Mutations at the interface of a nanobody with a Crinkler domain protein

The target was the Crinkler effector protein N-terminal domain-containing protein of Jimgerdemannia flammicorona, with the sequence: MNAINLNCLTFGDPVDRIFPVKVARTETVGELRKLIKKEKDPLFNNIPADELLLWLVSLPANDTALKNLSLENKLNPVDEIGEIVGDTSLNKKHVHIIVQLPKYYVPPSAMTPSTLSPSSIEGICV

The starting binder was a nanobody of 126 residues, numbered sequentially along the chain: EVQLVESGGGLVQPGGSLRLSCAASGRTSSIRTMAWFRQAPGQEREFVAGINLILGSTLYADSVRGRFTNSRDNSKNTLYLQMNSLRAEDTAVYYCAASGRNFSRLYRNWNGYQYWGQGTLVTVSS

Computed backbone of the complex, before any changes:
């Protein structure tokens, strides 16, 4: 099969914000960035695709695994998805891609509520 | 550094099976992908199979797809190659290879790997 579903999550978002992105194995990580922007439209409209950093993970889709998240395996934009994922199927109950947004990005939900609870907005900090 | 030690090679008849092992030791937390390569006399090293240690997914060379299976133990320190339906053209020295941090890609080219074992000889002959 040439296409695969990757479970993506914006860094700092809770598990219920996981979103799948369908991508061909012949497409690059750079193309995946564009697909992620399209899936999150209009939230990421003002972010250039090359400012989305993608990190490879394989974490169970639960709050405990996400609390312990360490971003170590940055994807190179020129690499093909098939070179990363290979031939076999992925665990459908895992998060595969963490999307890291630039520091200047403020999501709409964070613009209204508190700057008084920084520990609850981990995805906004470096 | 990382040390890789292959074992399990030997003499087998066509149609037979062998299981190769690659034990990784040292700073194994730094490796991201592992692969098997093989080299017949007078030939260049040829990619056989690889595994993304983050995703657990595998990639096979077309010549071995359906006959060879990569797997690993739960500790992720030992990579196995189950070789079934062996043919004379599978005769080669089999090498285990690994790549380090910042390499989330399954390279088909041998020069994408930083760590190598000593090799184990597989001979398929009647």
């Amino acid at each position: 099969m040439n296409a695969i579903n990757l479970n993506c999550l914006t860094f700092g978002d809770p598990v219920d914000r996981i979103f799948p992105v369908k991508v061909a194995r012949t497409e690059t990580v750079g193309e995946l960035r564009k697909l992620i922007k399209k899936e999150k439209d209009p939230l990421f409209n003002n972010i250039p695709a090359d400012e989305l950093l993608l990190w490879l993970v394989s974490l169970p889709a639960n709050d405990t695994a996400l609390k312990n998240l360490s971003l170590e395996n940055k994807l190179n934009p020129v690499d093909e998805i098939g070179e990363i994922v290979g031939d076999t199927s992925l665990n459908k109950k895992h998060v595969h891609i963490i999307v890291q947004l630039p520091k200047y990005y403020v999501p709409p939900s964070a613009m209204t509520p508190s700057t008084l609870s920084p520990s609850s907005i981990e995805g906004i900090c470096v | 550094e990382v040390q890789l030690v292959e074992s399990g090679g030997g003499l087998v008849q066509p149609g037979g099976s062998l299981r190769l092992s690659c034990a990784a030791s040292g700073r194994t937390s730094s490796i991201r992908t592992m692969a098997w390569f093989r080299q017949a006399p007078g030939q260049e090293r040829e990619f056989v199979a690889g595994i993304n240690l983050i995703l657990g997914s595998t990639l096979y060379a077309d010549s071995v797809r359906g006959r060879f299976t990569n797997s690993r133990d739960n500790s992720k320190n030992t990579l196995y190659l189950q070789m079934n339906s062996l043919r004379a053209e599978d005769t080669a020295v089999y090498y285990c290879a690994a790549s380090g941090r910042n390499f989330s890609r399954l390279y088909r080219n041998w020069n994408g790997y930083q760590y190598w074992g000593q090799g184990t000889l597989v001979t398929v002959s009647s």

The site comprised target strand residue L56, a helical turn from G82 to V85, and nearby loop residues including V57, N73, D79, G86, D87 and L90. The nanobody met it with all three complementarity-determining regions (CDRs) and part of its framework. All structures and effects described here were computed, and none was checked by experiment. Each trial mutated the running best, initially the starting design, and was compared with it.

In the first trial, L55Y pushed predicted binding sharply downward. Binder L55, in CDR2, had rested against a hydrophobic patch formed by target L56, I84, V85 and L90. With tyrosine, the nanobody could not be placed reliably, suggesting that the patch could not accommodate a large, rigid ring.

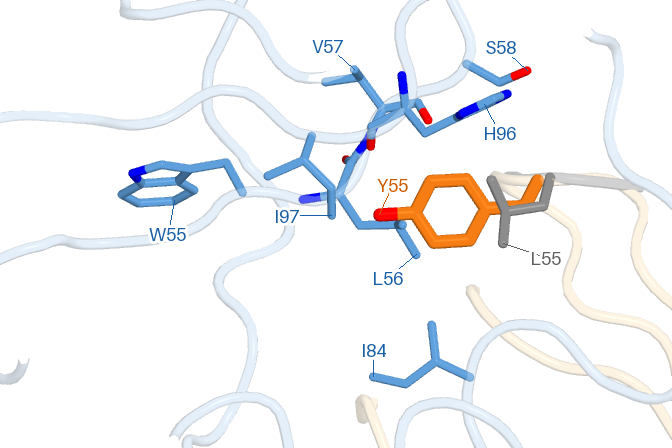
L55Y laid onto the earlier pose, with the old side chain gray, the new one orange, and target residues including L56, V57 and I84 blue. These views use one predicted model apiece and draw its polar contacts as dashes; the discussion ignores those that don't recur across predictions.

With L55F, binding was expected to decrease greatly relative to the running best. Leucine's hydrophobic contacts again gave way to an uncertain pose. Since phenylalanine lacks the tyrosine hydroxyl, aromatic size or shape was a likelier obstacle than polarity.

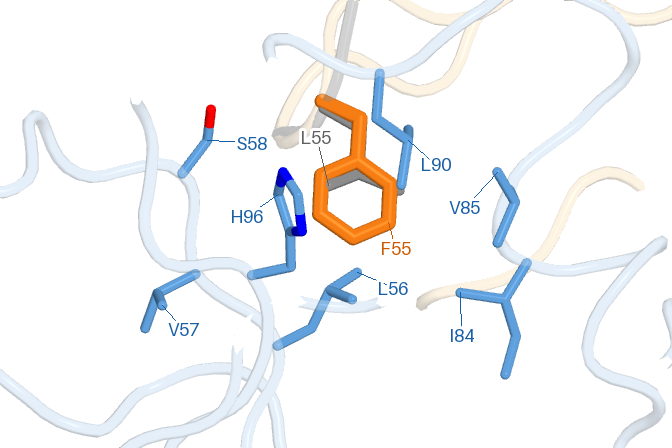
L55F beside target L56, I84, V85 and L90.

Variant L59V, modelled against the target, showed a loss in affinity. Leucine at this CDR2 position lay against target G86, whereas valine contacted D87. The longer side chain may have better covered the backbone that glycine leaves exposed.

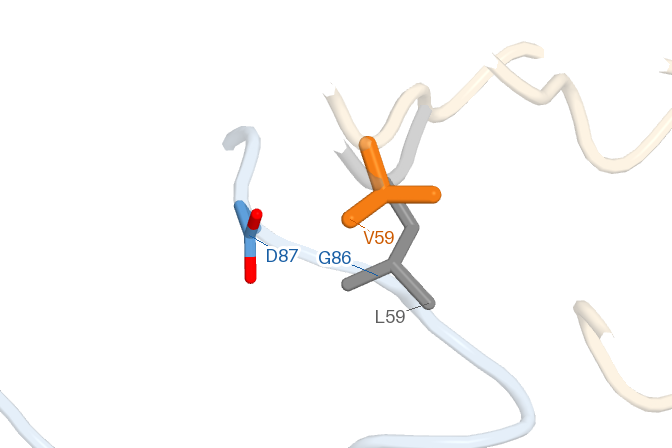
L59V with target G86 and D87.

When the binder took on L106N, its predicted engagement with the target was impaired. In CDR3, L106 had formed a main-chain hydrogen bond with the backbone of target E83, but asparagine held no stable contact. Binder R105 also lost its packing and salt bridge with E83, and a new bridge from binder R108 to E83 apparently did not compensate.

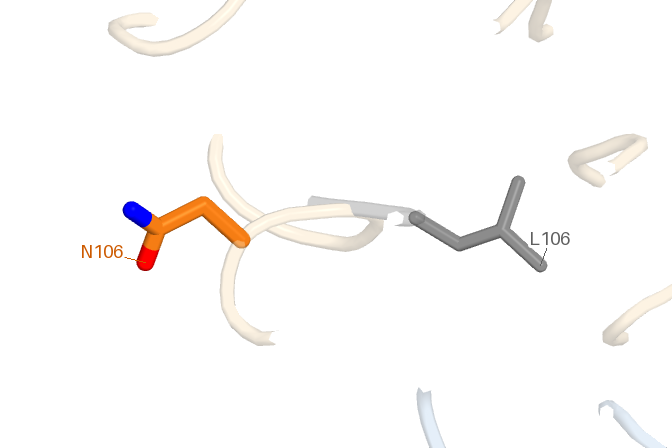
L106N, with the earlier binder laid onto the new pose and no target residue near enough to draw.

The next mutation, L106Y, moved computed binding downward. Tyrosine lost the backbone bond to target E83, and binder R105 lost its salt bridges to target D79 and E83. The side chain at 106 thus seemed to influence how this stretch of CDR3 was presented.

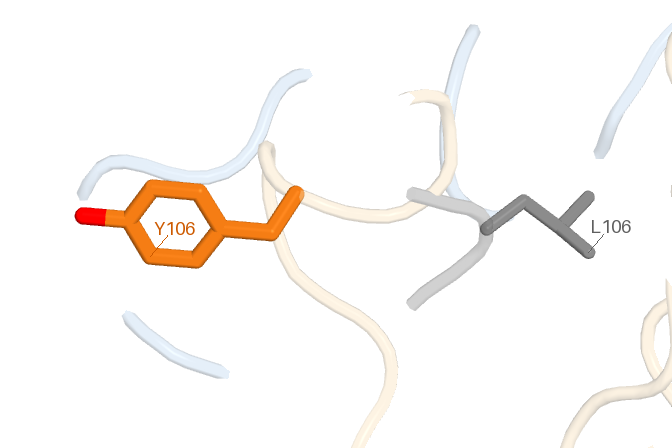
L106Y, with the earlier binder superposed on the new pose and no target residue in drawing range.

For the N52D variant, binding was expected to fall far below that of the running best. Binder N52, in CDR2, had hydrogen-bonded to the backbone of target I84, and aspartate left no dependable model of the complex. Although similar in size, aspartate lacks the amide hydrogen-bond donor and adds a charge, either of which could have mattered.

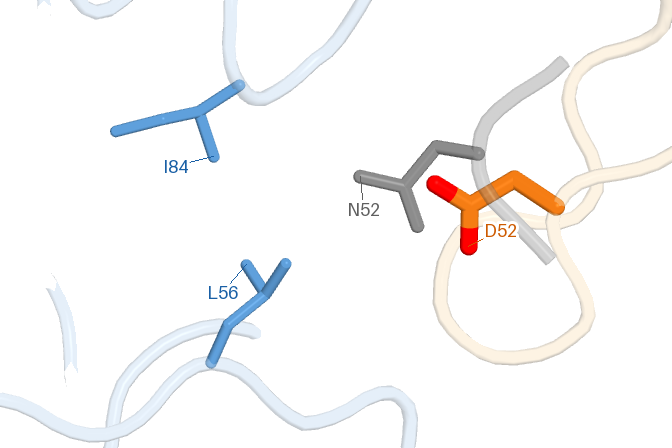
N52D near target L56 and I84.

Assessed against the target, S57M gave a large predicted loss in affinity. Binder S57, also in CDR2, had hydrogen-bonded to the backbone of target V85. Methionine removed the hydroxyl and added length where space was probably limited, and the binding mode became uncertain.

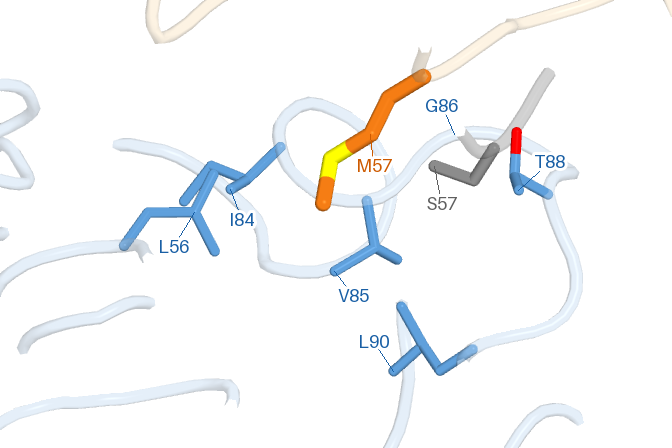
S57M among target I84, V85, G86 and T88.

Introducing I54Y was predicted to impair engagement severely. The CDR2 isoleucine had nestled against target L56, V57 and N73, while the tyrosine variant found no convincing placement. A compact aliphatic group may have fitted this surface better, although only one replacement was examined.

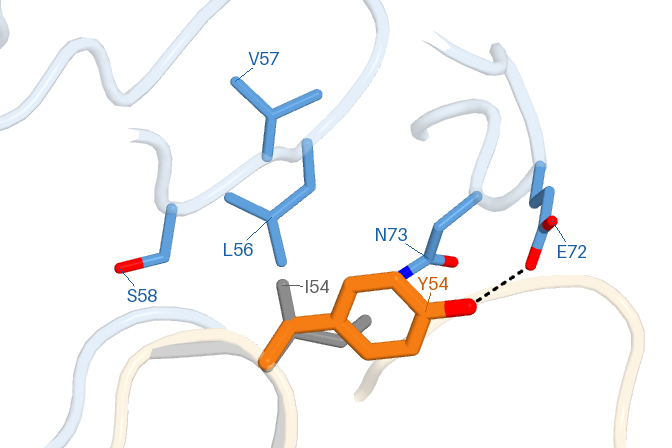
I54Y alongside target L56, V57 and N73.

Mutation S57W drove modelled binding steeply downward. The serine that bonded to target V85 became a bulky indole, and no reliable pose emerged, consistent with crowding near the target backbone.

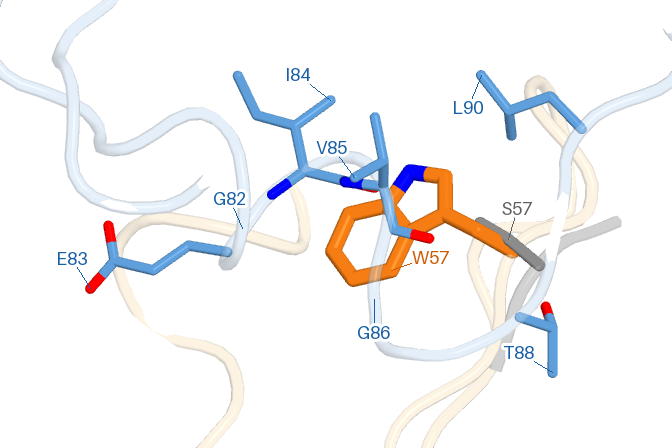
S57W laid onto the earlier pose, with target I84, V85, G86 and T88.

Once N52F was introduced, binding was expected to decrease greatly. The phenylalanine side chain could not reproduce the hydrogen bond to target I84, and the complex was poorly defined. Together with N52D, this suggested a need for a small, neutral polar group.

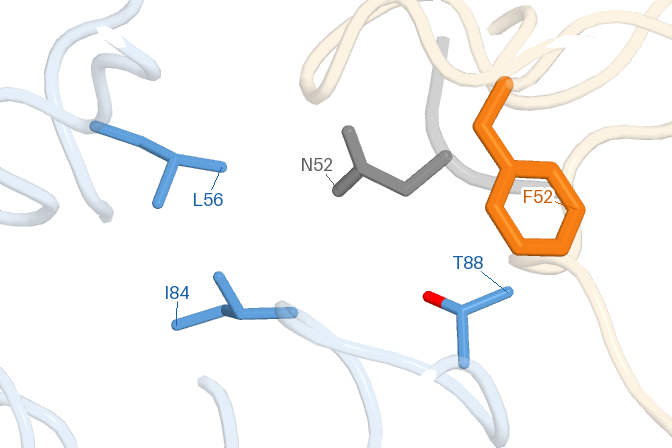
N52F beside target L56, I84 and T88.

Variant S57L returned a large loss in computed affinity. Leucine had no hydroxyl to offer the backbone of target V85, and the nanobody's position was unresolved. Nearby hydrophobic target residues apparently did not make this a place for a larger nonpolar side chain.

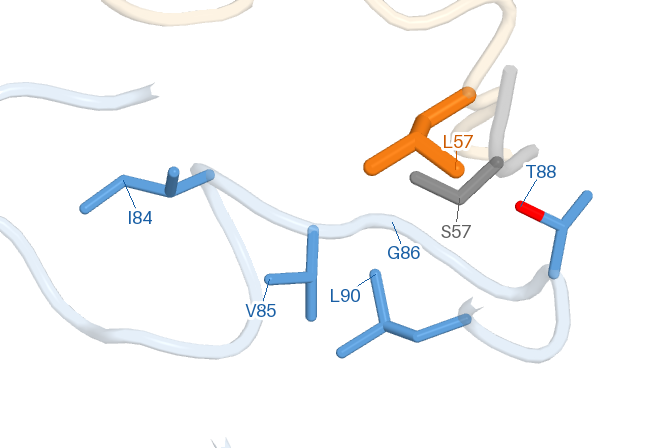
S57L with target V85, G86, T88 and L90.

When the binder took on L106M, its predicted engagement was greatly enhanced, and this variant became the running best. Methionine kept the backbone bond to target E83 that leucine had made, so the contacts did not explain the gain. A flexible, unbranched hydrophobic chain may have settled the loop better than leucine, whereas asparagine and tyrosine seemed to disturb it.

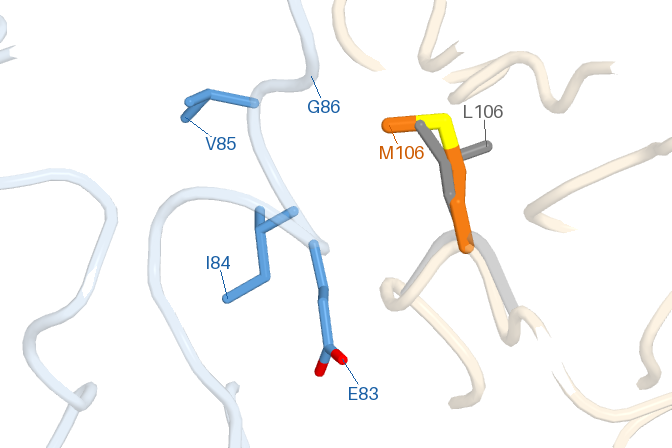
L106M next to target E83, I84, V85 and G86.

Added to the L106M design, S57A shifted predicted binding downward. Alanine still touched target V85 but lost the hydrogen bond to its backbone. Small size therefore appeared sufficient to preserve the pose, with the hydroxyl making a further contribution.

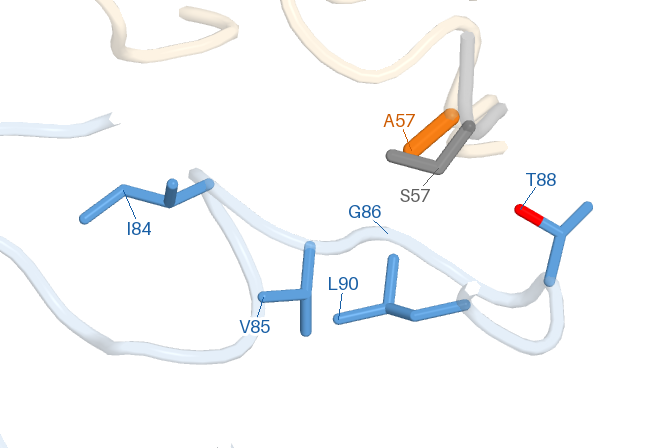
S57A near target I84, V85, G86 and T88.

With N111S, binding was expected to decrease relative to the running best. Neither asparagine nor serine at this CDR3 position made lasting contact with the target. The interface therefore offered no explanation, though an effect on loop conformation was possible.

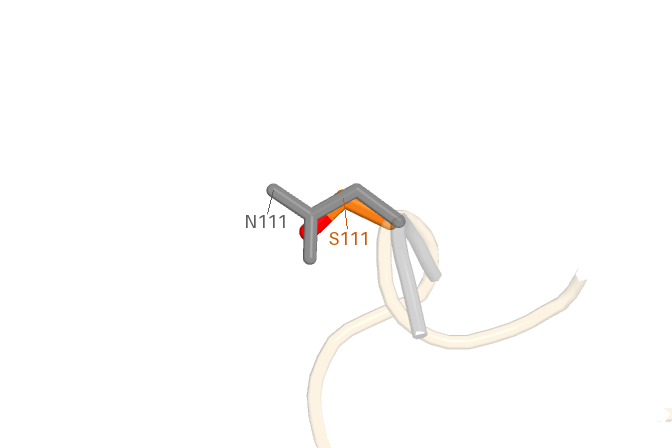
N111S, with no target residue close enough to be shown.

Variant S57R, modelled against the target, showed a large loss in affinity. A long, charged side chain replaced the serine bonded to target V85, and no trustworthy pose remained. Because the large uncharged replacements had behaved similarly, bulk was the simplest shared explanation.

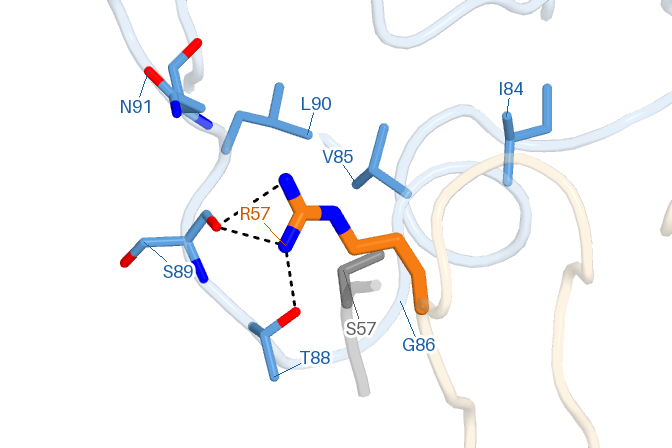
S57R beside target V85, G86, T88 and L90.

On taking S104A, the binder was predicted to engage the target more strongly, and the mutation joined L106M in the running best. Both serine and alanine at this CDR3 position only grazed target L56, N73, K74, L75 and I84. The unchanged contacts left the cause open, but removing a hydroxyl may have lowered the cost of shedding water beside a partly hydrophobic surface.

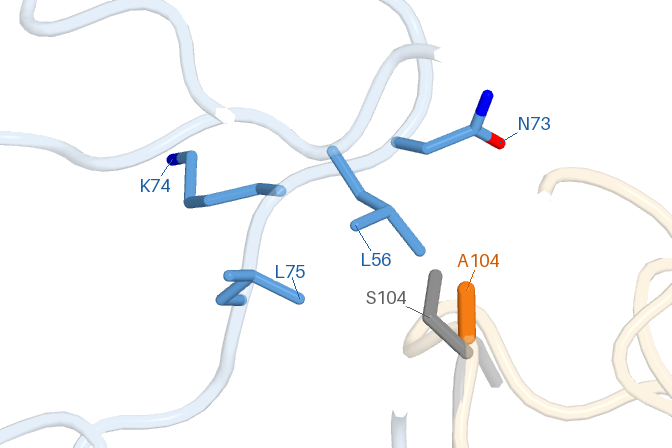
S104A facing target L56, N73, K74 and L75.

Mutation A104F pushed predicted binding far downward. Phenylalanine pressed against target N73, which alanine had merely brushed, but neighbouring binder F103 lost the packing it had in the running best against target K74, L75 and N76. The added ring probably displaced its neighbour.

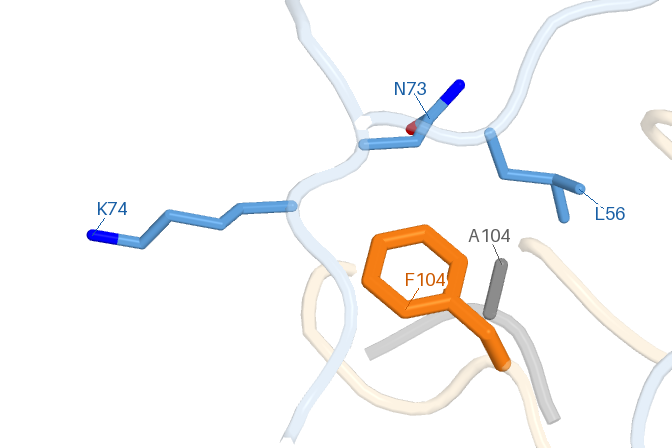
A104F with target L56, N73 and K74.

The best design overall carried S104A and L106M. Its interface was modelled with confidence, and it was predicted to bind far better than the starting nanobody. Its sequence was: EVQLVESGGGLVQPGGSLRLSCAASGRTSSIRTMAWFRQAPGQEREFVAGINLILGSTLYADSVRGRFTNSRDNSKNTLYLQMNSLRAEDTAVYYCAASGRNFARMYRNWNGYQYWGQGTLVTVSS

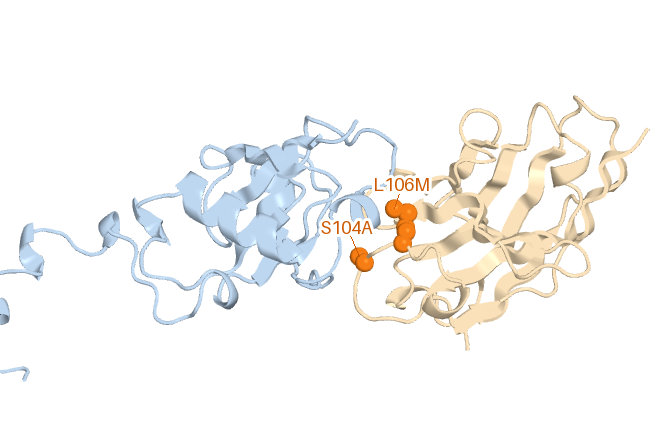
The whole final complex, with the target pale blue, the binder pale orange, and the side chains introduced by S104A and L106M as orange spheres.

Taken together, the predictions favored a CDR2 closely matched to the target's hydrophobic patch and adjacent backbone. Aliphatic binder residues I54 and L55 covered the surface around target L56, and binder L59 reached target G86. The small polar side chains of binder N52 and S57 bonded to the backbone of target I84 and V85. Binder R32 engaged target N73, and binder T58, Y60 and R65 held target D87, although these positions were never varied.

In CDR3, the predictions favored a small nonpolar residue at 104 and methionine at 106, with binder F103 lying against target K74 to N76 and binder R105 paired with acidic target D79 and E83. They argued against aromatic rings at binder positions 52, 54, 55, 104 and 106, a negative charge at 52, bulk or loss of the hydroxyl at 57, and asparagine at 106. They also favored retaining binder L59 over valine and N111 over serine, even though N111 made no steady contact with the target.